User: The target is a thioesterase domain-containing protein from Alphaproteobacteria, and the binder is a 65-residue minibinder.

Target: MTEIPEGFERHFRQSPLTDPWEPIYSKRTADAVIIGLRLAPPHTNSRGLAHGGLITSLADNAMGLSCGVKLGGAARLVTASLSIDFIGPAQIGQWLQVETEVIKAGRTLCVAQCFVTVDGNRCARANATFSVAKPKE

Starting binder: MTEADKAFARQLEREWEEALGESAFLPWVIAFLRGVINDRNDESPEYQRMQLQHIRRLIAEARAR

Predicted starting complex, target first:
């Protein structure tokens, strides 16, 4: 487990969709939540490469949580749109990392983008918008 | 969420702070737990229970180090 990059800790959020993908890790910076994991067989498609749906789901989670960082951590966000381009392969054994940039963190709308890297090489890029829900009182 | 679920969330709030008080995710975890306790979380009861178990597991992993 010493192969986890510095600053990462077990990701605090879980869902039924991502449970089979554990362990998932994340790192909070002043501006973003960066998600990472070590690619393993449960993460692969029928051709033995990282599944595009897995990459998309991690990108969605990282971009949404990063928008939450910019809004002060308590905001409830719902993905309104997401697009992703797969630009290179991602293979078992590589460290996959979602590097997020928040473009806008507004009162009703957030916009973010990310690059997904494997061992530092870009394998995907994504953009997303999120609607900001009223905080539950 | 049942009264038993809320009691569990209160226990996890104390345990997280003791075991993982320096985690960068402390604010999110505490906010989630307080949402469970006060019926302020929009997620289904099933999701909330699943997430409570995840938080317990993470506390256990931290204590084992």
């Amino acid at each position: 487990m010493t192969e986890i990059p510095e600053g990462f800790e077990r990701h605090f959020r879980q869902s039924p969709l991502t449970d089979p993908w554990e362990p998932i890790y994340s790192k909070r910076t002043a501006d973003a939540v960066i998600i990472g994991l070590r690619l393993a067989p449960p993460h692969t498609n029928s051709r033995g490469l990282a599944h595009g749906g897995l990459i998309t789901s991690l990108a969605d989670n990282a971009m949404g949580l990063s928008c939450g960082v910019k809004l002060g951590g308590a905001a409830r966000l719902v993905t309104a749109s997401l697009s992703i381009d797969f630009i290179g392969p991602a293979q078992i054994g590589q460290w996959l990392q979602v590097e997020t940039e928040v473009i806008k963190a507004g009162r009703t709308l957030c916009v973010a983008q990310c690059f997904v890297t494997v061992d530092g090489n870009r394998c995907a890029r994504a953009n997303a918008t999120f609607s900001v829900a009223k905080p539950k009182e | 969420m049942t009264e038993a679920d809320k009691a569990f969330a209160r226990q996890l709030e104390r345990e997280w702070e003791e075991a993982l008080g320096e985690s960068a995710f402390l604010p999110w975890v505490i906010a989630f737990l307080r949402g469970v306790i006060n019926d302020r979380n929009d997620e289904s009861p099933e999701y909330q229970r699943m997430q409570l178990q995840h938080i317990r597991r993470l506390i256990a992993e931290a204590r084992a180090r």

Where do they meet?

Reply: Mainly along the target's loop from E9 to Q14, its strand from S26 to R28, and nearby P16, V33 and V69. The site mixes nonpolar and charged side chains. All structures and outcomes here are computed, not measured.

User: In binder helix 2, W28 touches target F12, R28, V33 and V69; in helix 3, M50 touches target P16. Should I prioritize W28F with M50Y?

Reply: Yes, predicted binding rises, and this mutant becomes the parent sequence. F28 keeps those contacts except V33, while Y50 lies against target Q14 and P16 and hydrogen-bonds to D19. Binder E43 gains a salt bridge to target R13, and binder L58 reaches target F12. Either mutation could be responsible.

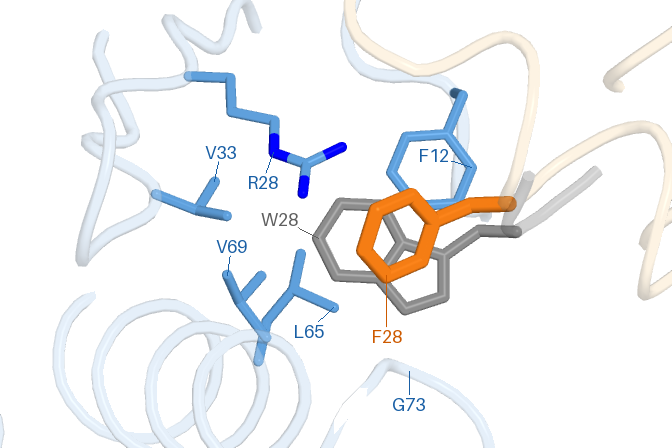
W28F near target F12, R28, V33 and V69, with the old side chain gray, the new orange and target residues blue. Dashes in these pictures mark polar contacts in a single prediction; some don't hold up in repeat predictions, and the text doesn't count them.

User: Sort F28P with Y50Q, replacing both of those contacting rings: stronger binder, weaker binder or no change?

Reply: Weaker, as modelled. P28 retains only target F12, Q50 just grazes target Q14 and P16, and binder Q51 loses target R13. Lost packing or proline's strain on the helix may contribute.

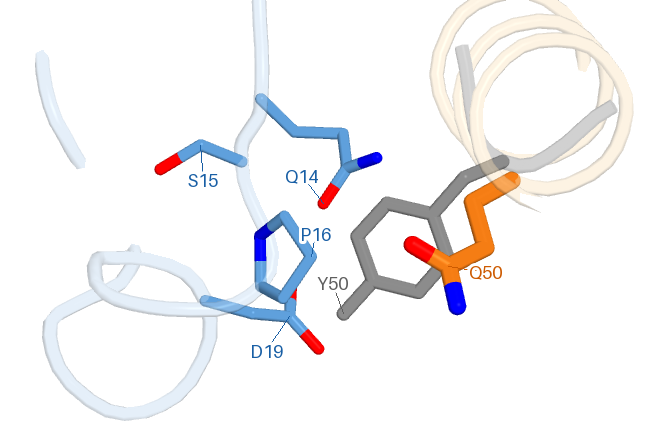
Y50Q near target Q14, P16 and D19.

User: Binder loop residue D42 touches target K136 and forms a salt bridge with R76. Would you expect D42Q to help engagement?

Reply: No, predicted engagement seems unaffected, so the parent sequence stays. Glutamine touches both residues and hydrogen-bonds to R76, perhaps compensating for the bridge.

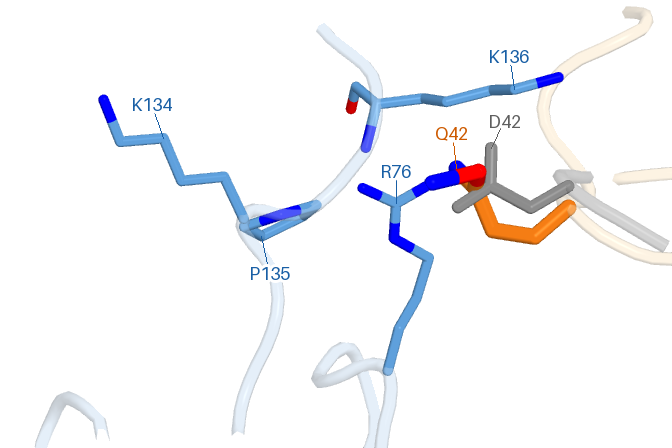
D42Q near target R76 and K136.

User: Binder loop residue D39 has no stable target contact. Should I prioritize D39Q?

Reply: No particular reason; computed binding is about the same. Glutamine finds no partner either, and binder L58 loses target F12 without evident cost.

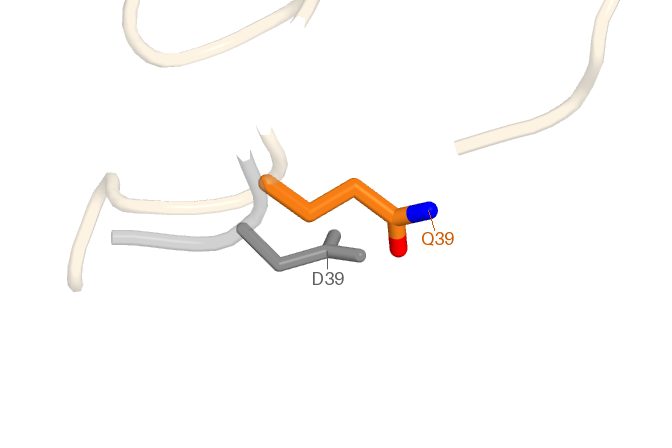
D39Q, with no target residue close enough to draw.

User: Binder loop residue S23 hydrogen-bonds to target E9. Is S23K stronger, weaker or unchanged?

Reply: Far weaker, by prediction. Lysine touches E9 without that bond. Binder A24 loses its backbone bond to E9 too, and binder F28 and L58 lose target R28 and F12, respectively. Hydrogen-bond geometry seems to matter more here than opposite charge.

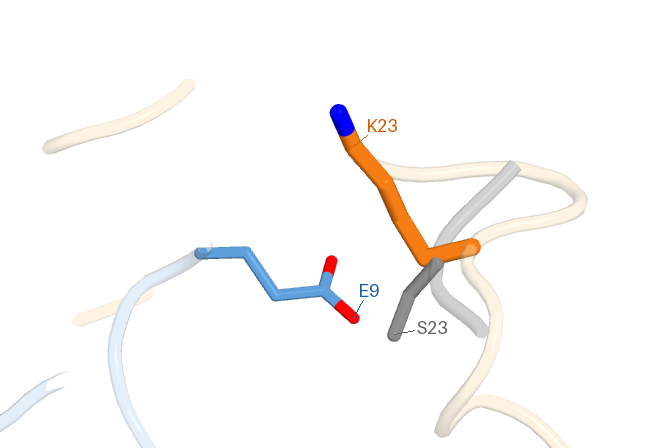
S23K beside target E9.

User: E61, in binder helix 3, forms a salt bridge with target R10. Would E61Y help?

Reply: No, it is expected to hinder engagement. Tyrosine rests against R10 but cannot pair with its charge, which probably outweighs binder Y47's new hydrogen bond and packing with target R13.

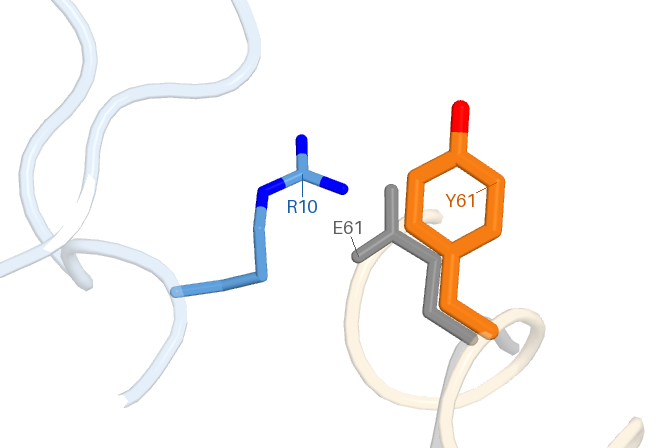
E61Y beside target R10.

User: Should I prioritize E61R, replacing the same bridging glutamate?

Reply: No, predicted binding falls sharply. Arginine puts a positive charge against target R10. Turning attraction into repulsion would explain why it fares worse than tyrosine.

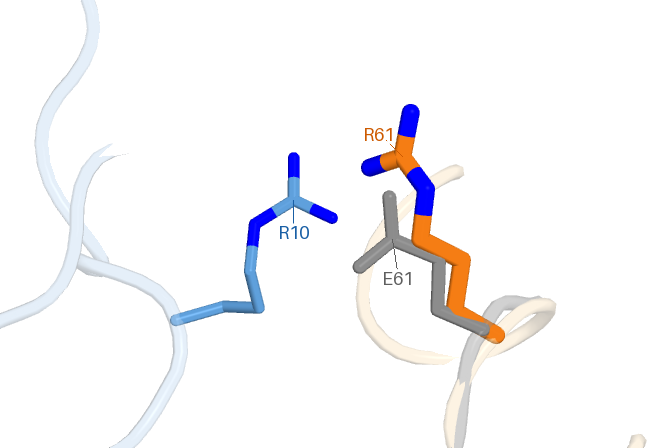
E61R beside target R10.

User: Binder loop residue R40 only brushes target E137. How would you classify R40S?

Reply: Essentially no change in modelled binding, so R40 stays. Serine makes no lasting target contact, suggesting this position contributes little.

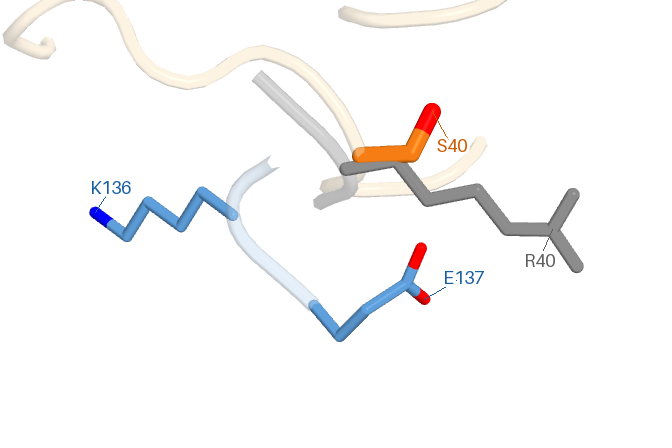
R40S near target K136 and E137.

User: Binder loop residue F25 nestles among target E9, F12, S26, K27, R28 and V33. Would you expect F25Y to help?

Reply: No, it is predicted to hinder engagement greatly. Tyrosine hydrogen-bonds to S26 but keeps packing only with E9 and F12. Binder F28 also loses target V69, and binder H54 loses target R13. The pocket probably cannot fit the hydroxyl without displacing the ring.

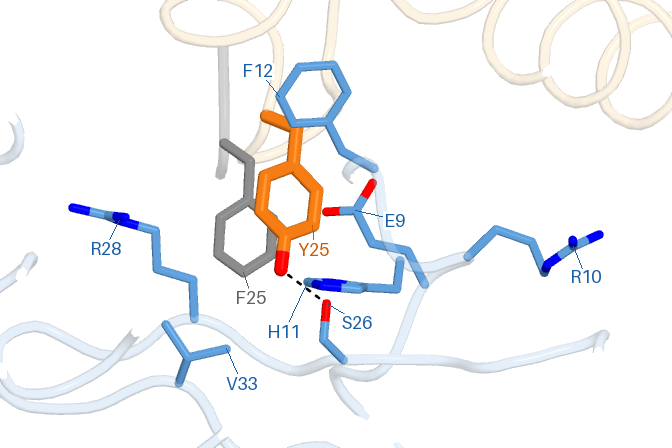
F25Y among target E9, F12, S26, R28 and V33.

User: Binder Y50 contacts target Q14 and P16 and hydrogen-bonds to D19. Is Y50E worth prioritizing?

Reply: Yes, computed binding rises, making this the parent sequence. Glutamate gives up those contacts and sits near the similarly negative D19, while binder Y47 shifts its packing from target P16 to Q14. These contacts don't explain the gain.

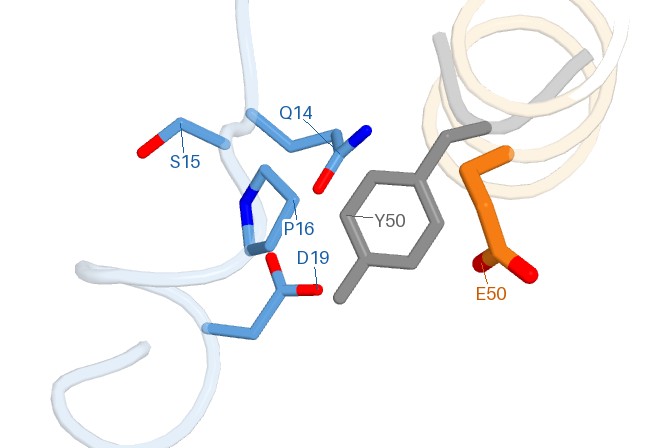
Y50E near target Q14, P16 and D19.

User: Y47, in binder helix 3, now lies against target Q14 and hydrogen-bonds to its backbone. Which bin does Y47L belong in?

Reply: Stronger binder, as predicted, and it becomes the parent sequence. Leucine trades the Q14 contacts for target P16, whose nonpolar ring plausibly suits a compact hydrophobic neighbor.

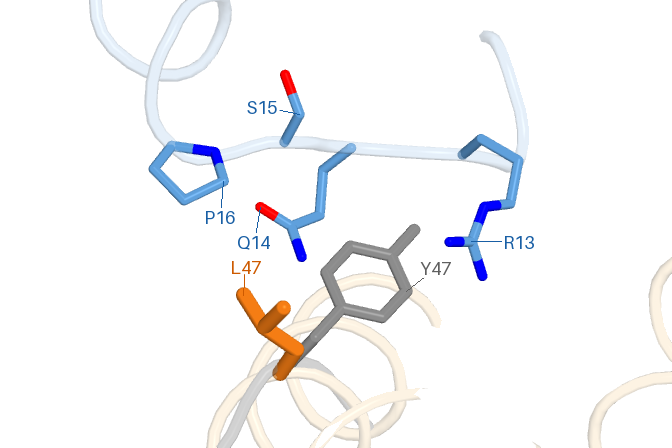
Y47L near target Q14 and P16.

User: F32, in binder helix 2, only skims target R13. Would F32L aid engagement?

Reply: No, modelled binding is much weaker. Leucine contacts target F12 and R13, while binder H54 loses R13. The contacts don't readily explain so large a drop; phenylalanine may support the binder's own fold.

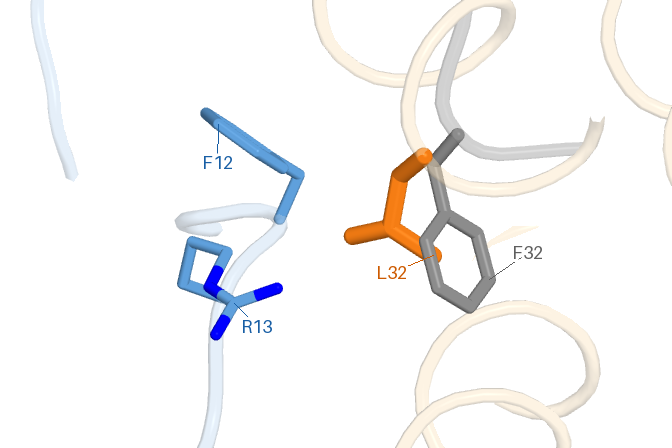
F32L near target F12 and R13.

User: Binder loop residue A24 touches target R28 and makes a backbone hydrogen bond to E9. Should I prioritize A24K together with F32W?

Reply: No, predicted binding falls. K24 keeps those contacts and adds a backbone bond to target R28, while W32 still hardly reaches target R13. That leaves the loss unexplained, and neither mutation can be singled out.

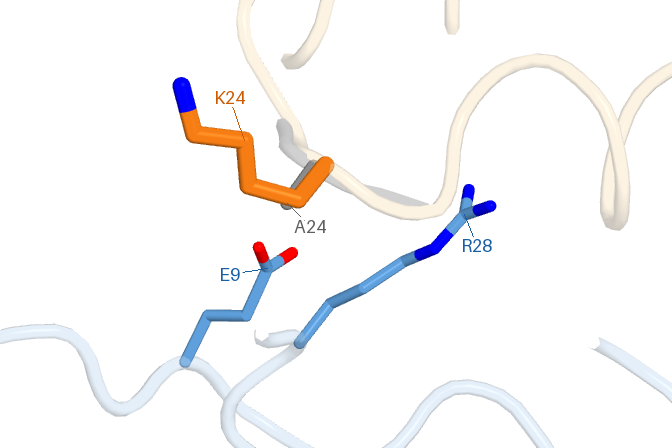
A24K near target E9 and R28.

User: Binder D42 pairs with target R76. H54, in binder helix 3, hydrogen-bonds to target H11's backbone and lies along F12, R13 and Q14. Is D42W with H54W stronger, weaker or unchanged?

Reply: Far weaker in the predictions, with no reliable placement from which to read contacts. Tryptophan may crowd the target loop at binder position 54, but either mutation could be responsible.

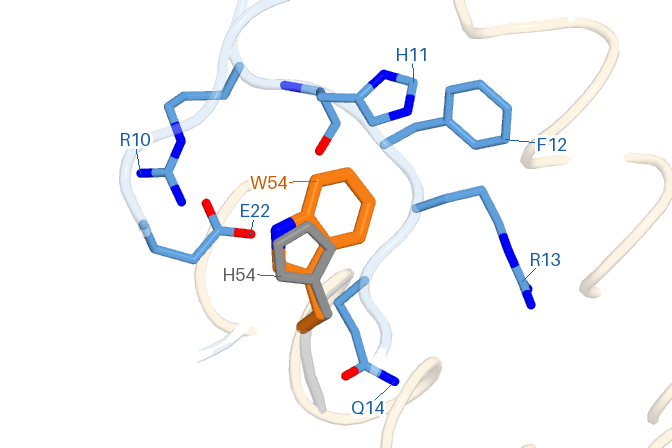
H54W laid onto the parent sequence's pose, near target H11, F12, R13 and Q14.

User: Would H54N alone help, changing that same histidine against the target loop?

Reply: No, it is expected to hinder engagement severely, and the binder's position is again uncertain. Since both larger and smaller replacements fare badly, histidine's combination of ring shape and hydrogen bonding seems important.

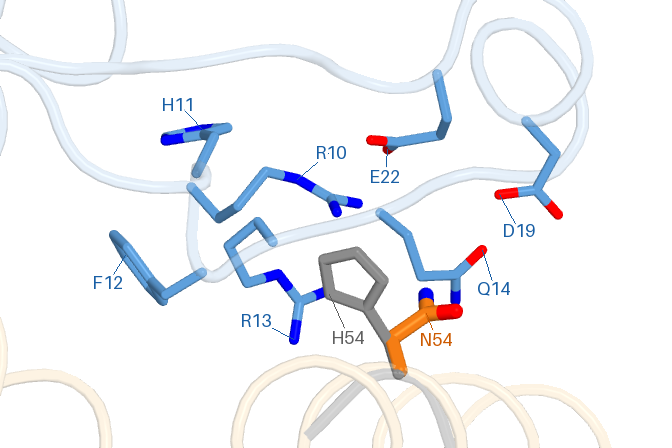
H54N laid onto the parent sequence's pose, near target H11, F12, R13 and Q14.

User: Binder F28 touches target F12, R28 and V69. Should I prioritize restoring tryptophan with F28W?

Reply: No, predicted binding drops steeply, leaving no dependable pose. This isolates a preference for phenylalanine in the current parent sequence. Tryptophan did fit in the starting binder, so its bulk may be harder to accommodate alongside the other mutations.

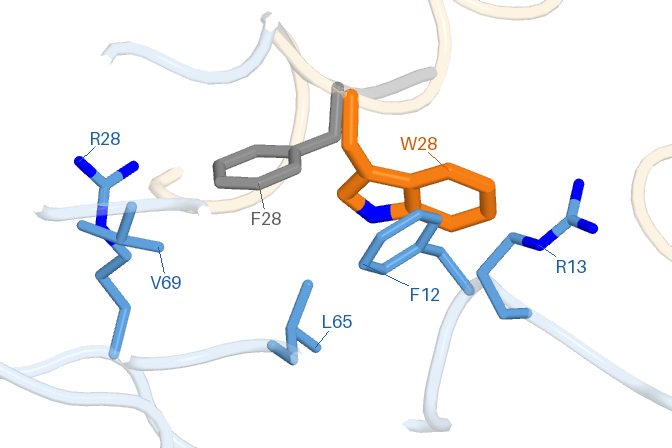
F28W laid onto the parent sequence's pose, near target F12, R28 and V69.

User: Which mutant is best overall?

Reply: The one carrying W28F, Y47L and M50E, predicted to bind far better than the start.

Its sequence: MTEADKAFARQLEREWEEALGESAFLPFVIAFLRGVINDRNDESPELQREQLQHIRRLIAEARAR

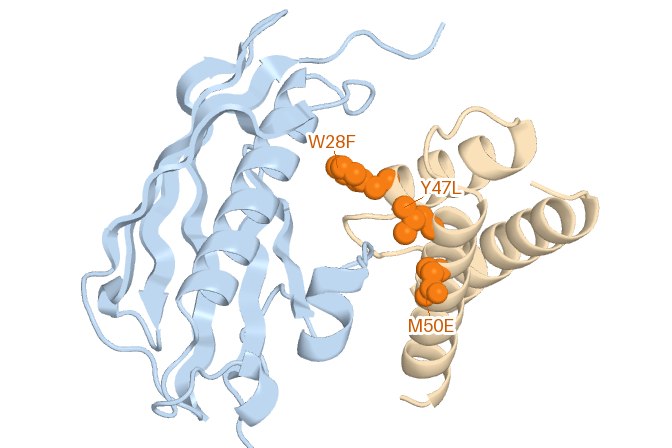
The final complex, with the target pale blue, the binder pale orange and side chains that differ from the start as orange spheres.

User: What does this target want from a binder?

Reply: The predictions favor phenylalanines at binder positions 25 and 28 against target F12 and R28, and leucine at 47 against target P16. Around them, they favor well-matched polar groups on the binder: small S23 bonding to target E9, H54 bonding to target H11's backbone, and negative E61 pairing with target R10. Binder Q51 also bonds to the target loop's backbone, though it is untested. Binder E50 and F32 are favored for unclear reasons, while D39Q, R40S and D42Q make little difference.

They disfavor lysine at binder position 23, a ring hydroxyl at 25, tryptophan at 28, leucine at 32, replacing H54, and removing or especially reversing the charge at 61.